The target is quinol oxidase from Pseudomonadota.

Target sequence: MALLFAPAPSFGAGPAEGFEAVRGPDGIQRVRVLAGSYFFRPRQIRVAAHSPVELTVVLEPGLISHDFVIDAPKAGITVHETLGEEPRVIRFMPAVPGIFEFYCSKRFLFFESHKDKGMRGVIEVVP

Starting nanobody, numbered sequentially along the chain: QVQLVESGGGSAQPGGSLRLSCAVSGSIFRILDLGWFRQAPGKQRELVARIDSRFGQKNYADSVKGRFTISRDNGWNTVYLQSNSLKPEDSAVYYCNVDVLNDAKRLLEDYWGQGTQVTVSS

A model of the two together, with the target as the first chain:
Amino acid sequence: MALLFAPAPSFGAGPAEGFEAVRGPDGIQRVRVLAGSYFFRPRQIRVAAHSPVELTVVLEPGLISHDFVIDAPKAGITVHETLGEEPRVIRFMPAVPGIFEFYCSKRFLFFESHKDKGMRGVIEVVP
Amino acid sequence: QVQLVESGGGSAQPGGSLRLSCAVSGSIFRILDLGWFRQAPGKQRELVARIDSRFGQKNYADSVKGRFTISRDNGWNTVYLQSNSLKPEDSAVYYCNVDVLNDAKRLLEDYWGQGTQVTVSS
Repeated sequence: MALLFAPAPSFGAGPAEGFEAVRGPDGIQRVRVLAGSYFFRPRQIRVAAHSPVELTVVLEPGLISHDFVIDAPKAGITVHETLGEEPRVIRFMPAVPGIFEFYCSKRFLFFESHKDKGMRGVIEVVP
Repeated sequence: QVQLVESGGGSAQPGGSLRLSCAVSGSIFRILDLGWFRQAPGKQRELVARIDSRFGQKNYADSVKGRFTISRDNGWNTVYLQSNSLKPEDSAVYYCNVDVLNDAKRLLEDYWGQGTQVTVSS
């Protein structure tokens, strides 16, 4: 039960511990994310609040269905994208600092969810 | 089944350089991420640098930005940390870490090296 959420990122708690989104000249914070069975990489993404974020999620070839979910409406982040053969560009504007989970919501009957198998990560929003 | 062999540690003067290497071998379907962590006495292990294998995206601890460079060979079997402008506070045991999908079941696993000491004179 206590292990239903991802532990604190294995990279530690310091400000330099996650993958920092690359801020373009247009002010957009960009990261590319690889998805597969049963993972996302990077597992930790660091962005600043109050600036637009663009994640490009690329799915490894395979037969198992996956999606990308962030359910953090109080932070201005609500994302539910089915992943396919084409890269998915996901855009949002984080409203408050915090740590917010992203995960795959898929599961098969009688098996662990993809999230429980490890298909999850965190977005760290800093001020 | 998976082996990480670290090398390149040792002693340096302040302002000097060391190049750490980590060779990865064994039954691996795919390497996902490679990185370097360090641990000084009495401190928690901290990330120094990492690189993802698919996109080559790099990240560094603030304390090493501009001084350290992570890189890899074309085959993704070796990851390097070029450590320039060394300071006494860089003294630590440096650990290589890799995230992989294993060969047998394509399950996510991570592996750590035994560590290599870096000592910078004060």

Every structure and outcome described here is a computational prediction, not a measurement.

## Mutant 1: R30K/K58L

R30K/K58L scores far below the starting design. Binder R30, in CDR1, originally forms a salt bridge with target E60, while K58 in CDR2 only grazes target F19. The mutant cannot be placed reliably on the target, even though lysine keeps the charge at position 30. Either mutation could be responsible.

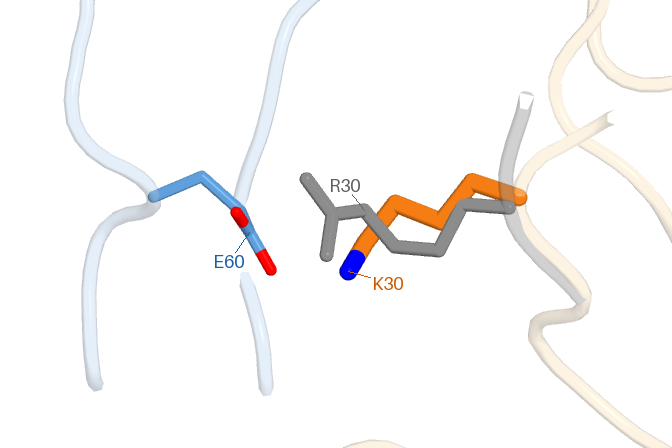
R30K near target E60, overlaid on the earlier pose, with the old side chain gray, the new one orange and the target residue blue. Each close-up shows one of several predicted models, with close polar atoms joined by dashes; the text goes by what most predictions agree on, which may be fewer bonds.

## Mutant 2: R50F

R50F is predicted to be very harmful. In the starting design, this CDR2 arginine lies against target F19, and with phenylalanine no dependable binding mode emerges. Pairing two aromatic rings sounds reasonable, but the site may need arginine's reach, flexibility or charge.

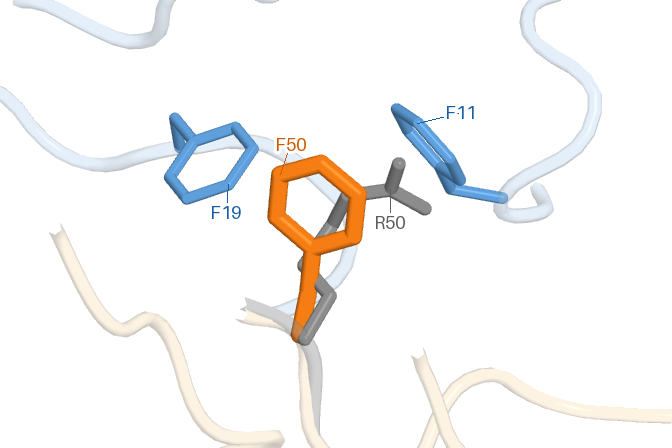
R50F overlaid on the earlier pose, with target F11 and F19.

## Mutant 3: R30L/F55D/Q57D

With R30L/F55D/Q57D, the modelled interaction gets much weaker than at the start, and the binder's placement becomes uncertain. In CDR2, F55 normally nestles among target R32, V33, L34 and V58. Binder Q57 touches target F19 and R32 and hydrogen bonds to the latter's backbone.

Two aspartates probably suit this largely nonpolar patch poorly. However, binder L30 also cannot form the salt bridge to target E60, so the causes cannot be separated.

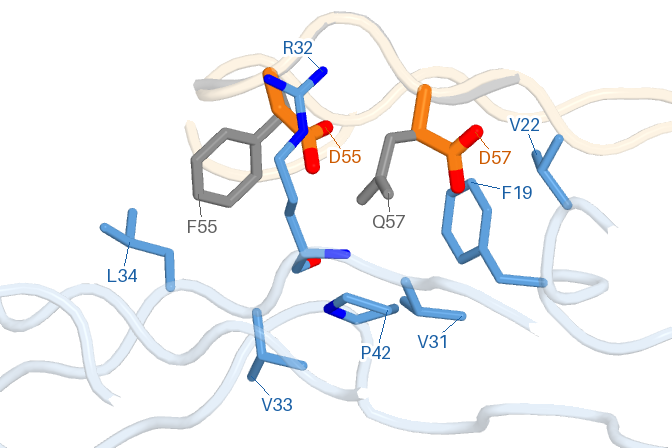
F55D/Q57D overlaid on the earlier pose, with target residues including F19, R32, V33 and L34.

## Mutant 4: L108V

L108V scores above the starting design and becomes the best design so far. In CDR3, leucine rests against target R41, whereas valine contacts target F39. The shorter hydrophobic side chain may fit better beside that ring while leaving room around the arginine.

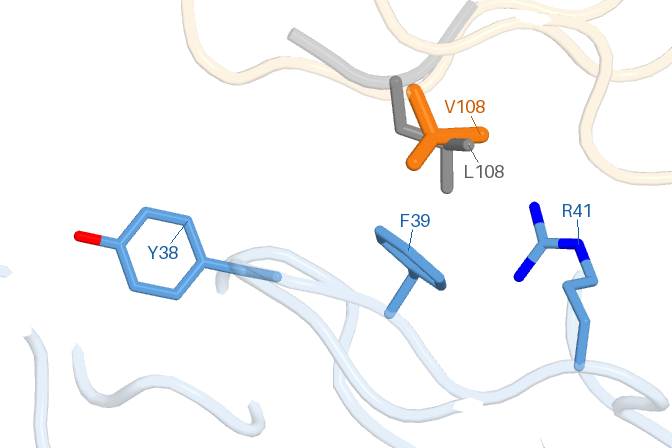
L108V with target Y38, F39 and R41.

## Mutant 5: D99E

Adding D99E to the L108V design is predicted to be very harmful. D99, in CDR3, lies against target R41 and forms salt bridges with both R41 and R43. Glutamate keeps both bridges, but the binder shifts, bringing its framework D62 near the similarly negative target E20. In this background, the extra methylene seems to be accommodated only by moving the binder.

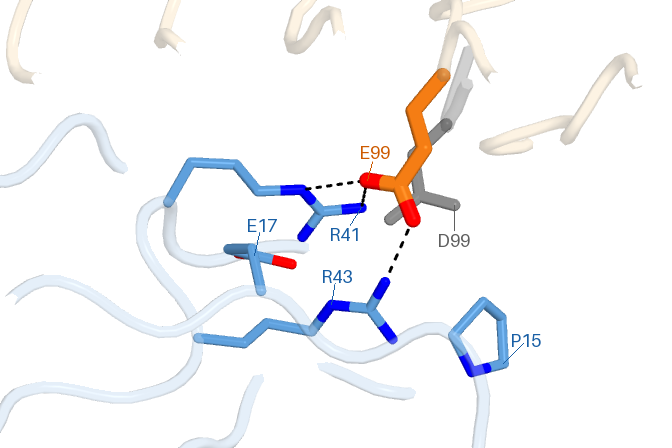
D99E with target P15, E17, R41 and R43.

## Mutant 6: R54D/D99E/R106P

R54D/D99E/R106P scores far below the L108V design. Binder positions 54 and 106 keep their respective contacts with target L34 and Y38, but E99 bridges only to target R41. The binder shifts again, and its D62 loses a salt bridge with target R46 and approaches target E20. Poorer charge pairing is a plausible cause.

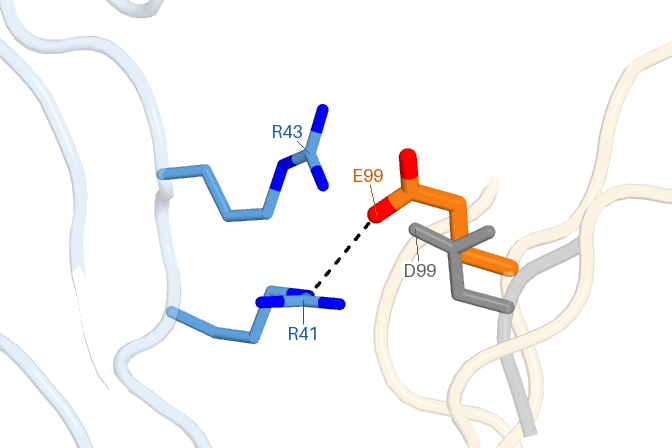
D99E with target R41 and R43.

## Mutant 7: L34M/N59G

L34M/N59G makes the modelled interaction stronger, and both mutations join L108V in the best design so far. Binder position 34, in CDR1, has no consistent target contact before or after. In CDR2, N59 hydrogen bonds to the backbone of target E17, G18 and E20, whereas glycine merely brushes G18 and F19.

Losing hydrogen bonds does not explain a gain. Glycine might ease the fit against this target loop, or methionine might improve the nanobody's internal packing.

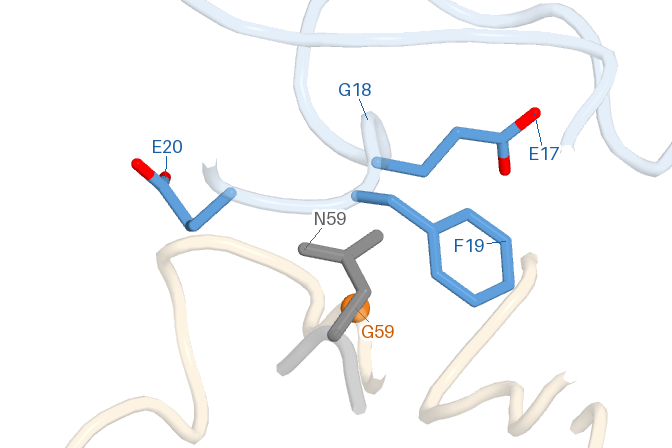
N59G beside target E17, G18, F19 and E20.

## Mutant 8: L32Y

L32Y scores far below the best design so far. The CDR1 leucine sits against target F39 and R41. Tyrosine keeps those contacts, reaches target L34 and hydrogen bonds to target E60.

Elsewhere, though, binder D33 loses its salt bridge with target R41, and binder L101 and R106 lose contact with target F39 and Y38, respectively. The larger ring apparently gains its contacts at the expense of more valuable ones.

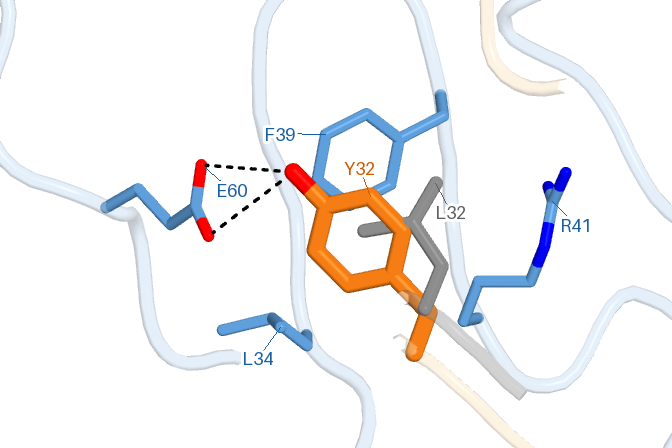
L32Y with target L34, F39, R41 and E60.

## Mutant 9: D33G/G59N

The modelled interaction gets much weaker with D33G/G59N. Binder N59 recovers a hydrogen bond to the backbone of target G18, but removing D33 from CDR1 eliminates a salt bridge to target R41. The binder moves, and its R50 and D52 leave target F19.

New contacts from binder F55 to the target R32 backbone and from binder V108 to target F39 do not compensate. The missing bridge is a likely contributor, although D33G is not tested alone.

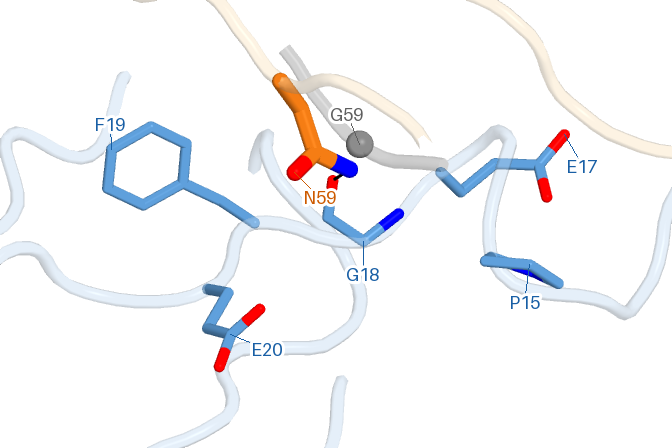
G59N with target P15 and E17 through E20.

## Mutant 10: S53T/D99E/R106P

S53T/D99E/R106P is predicted to be helpful, and all three mutations are carried forward. Binder position 53 makes no lasting target contact either way, and P106 touches target Y38 as arginine did. In this background, binder D99 bridges only to target R41, while E99 reaches both R41 and R43.

The added bridge may help, and proline may stiffen CDR3, but neither effect is isolated. The contrast with mutants 5 and 6 suggests that glutamate's value depends on context, which now includes binder M34, T53 and G59.

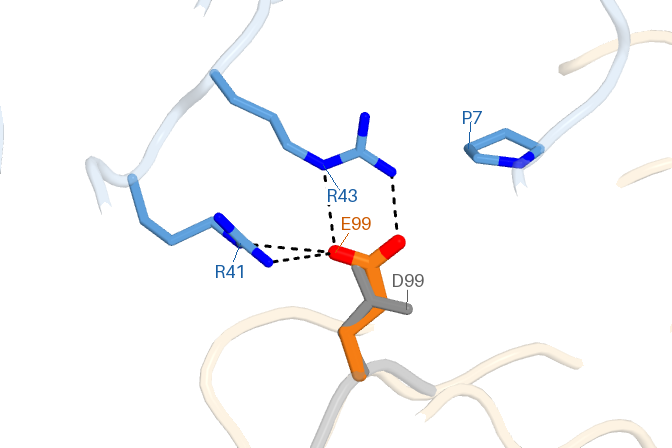
D99E beside target R41 and R43.

## Mutant 11: D33G/G59N

Repeated on the updated design, D33G/G59N is predicted to be very harmful. It removes the binder D33 carboxylate that pairs with target R41 and adds a side chain where binder G59 skims target G18, F19 and E20. This time no reliable complex is obtained, so E99 apparently cannot rescue the pair.

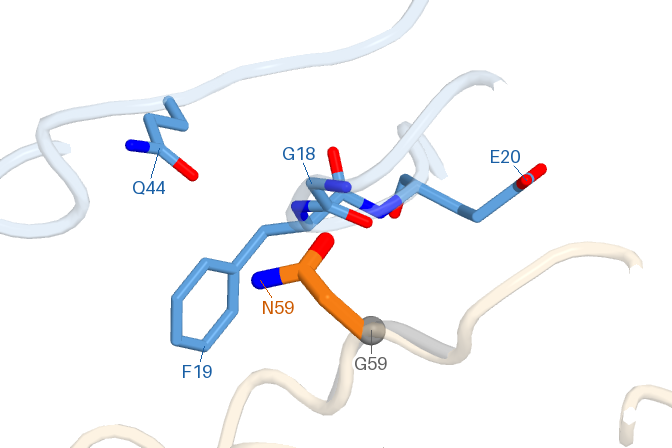
G59N overlaid on the earlier pose, with target G18, F19, E20 and Q44.

## Mutant 12: G59N/K105E/D110L

G59N/K105E/D110L scores far below the best design so far. Binder N59 contacts target F19 and E20, hydrogen bonding to the E20 backbone. In CDR3, L110 gains a contact with target P9, while position 105 still has no regular partner.

The binder shifts, however, and its D33, D52 and D62 lose their respective interactions with target R41, F19 and R46. These losses, which include salt bridges, seem to outweigh the local gains.

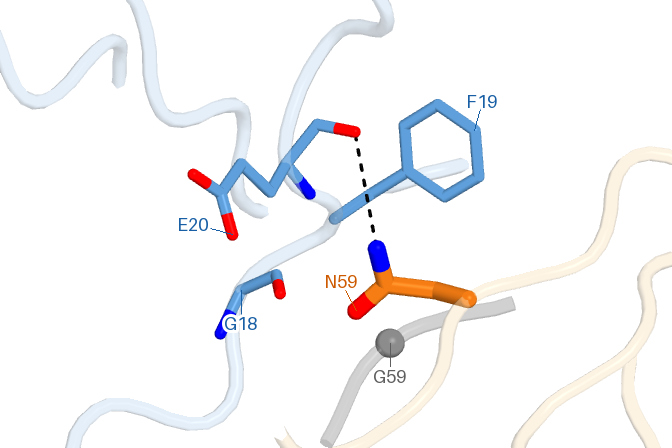
G59N with target G18, F19 and E20.

## Mutant 13: Q57M

Q57M makes the modelled interaction much weaker, leaving no convincing binding mode. Binder Q57 lies against target F19 and R32 and hydrogen bonds to the R32 backbone. Methionine is similar in size but lacks the amide, which suggests that the hydrogen bond matters. That reading also fits mutant 3, since aspartate has no amide either.

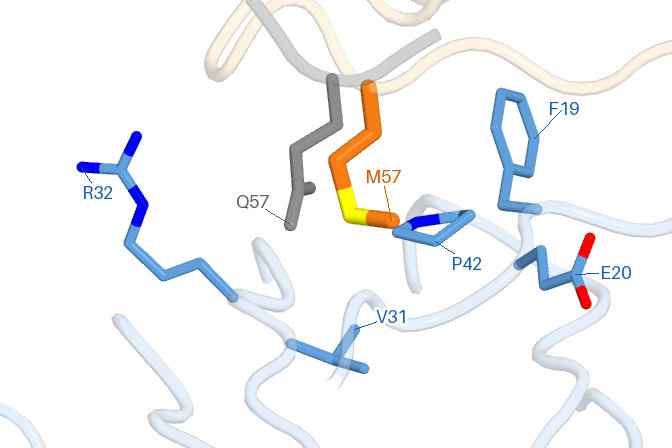
Q57M with target F19, E20, V31, R32 and P42.

## Mutant 14: R54E/V108I

R54E/V108I scores below the best design so far. Binder position 54 still touches target L34 despite the charge reversal. Binder I108 settles against target F39, where valine now only grazes F39 and R41, but binder Q57 loses contact with target F19. That loss may explain the decline, though either mutation could cause it.

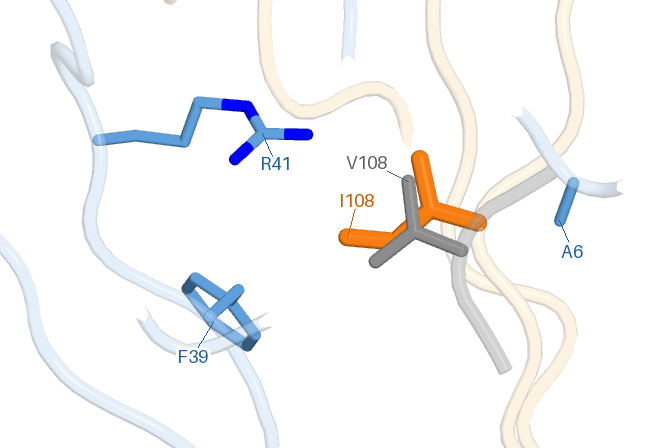
V108I with target A6, F39 and R41.

## Mutant 15: L32Y/R50I/D110S

L32Y/R50I/D110S is predicted to be very harmful, and the binder finds no trustworthy placement. It replaces binder L32, which contacts target F39 and R41, and binder R50, which contacts target F19. Binder D110 has no steady partner. Mutants 2 and 8 make the first two positions the likelier causes.

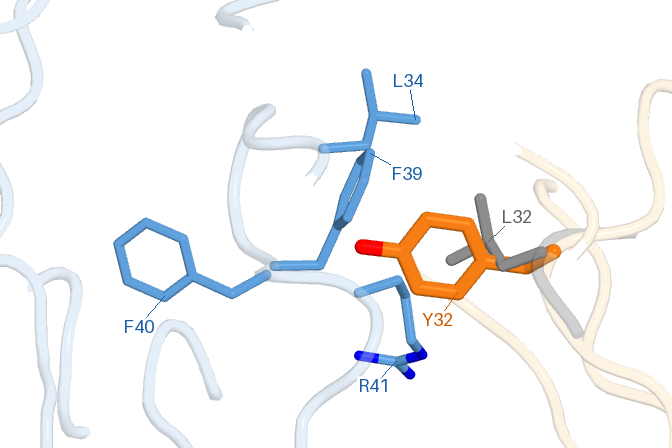
L32Y overlaid on the earlier pose, with target L34, F39, F40 and R41.

## The final design and what the target favors

The best design overall is mutant 10, which carries L34M/S53T/N59G/D99E/R106P/L108V. It scores far above the start and has a confidently predicted interface.

Final sequence: QVQLVESGGGSAQPGGSLRLSCAVSGSIFRILDMGWFRQAPGKQRELVARIDTRFGQKGYADSVKGRFTISRDNGWNTVYLQSNSLKPEDSAVYYCNVEVLNDAKPLVEDYWGQGTQVTVSS

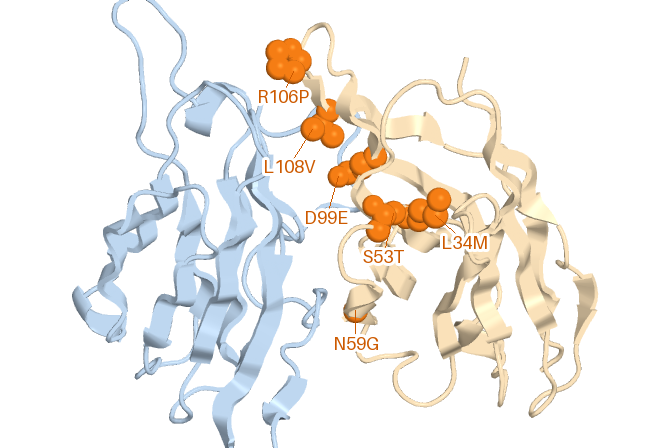
The final complex, with the target pale blue, the binder pale orange and side chains that differ from the start as orange spheres.

The predictions favor acidic binder residues facing the target's arginines: D33 against R41, and E99 against R41 and R43. Glutamate at 99 is favored only alongside the other final mutations. Around target Y38 and F39, they favor modestly sized nonpolar side chains, namely binder L32, L101, P106 and V108.

In CDR2, the favored design keeps aromatic F55 against target R32, V33, L34 and V58, an amide at 57 for the target R32 backbone, and R50 against target F19. It also has glycine at 59, although that change is never tested alone. Binder R30, D62 and K65 add salt bridges to target E60, R46 and E20, respectively.

The predictions argue against a bulky ring at binder position 32, replacing R50 or Q57, and combinations that remove D33 or put acids at 54 or 55. Above all, extra local contacts do not improve predicted binding in any mutant that loses the salt bridge between binder D33 and target R41.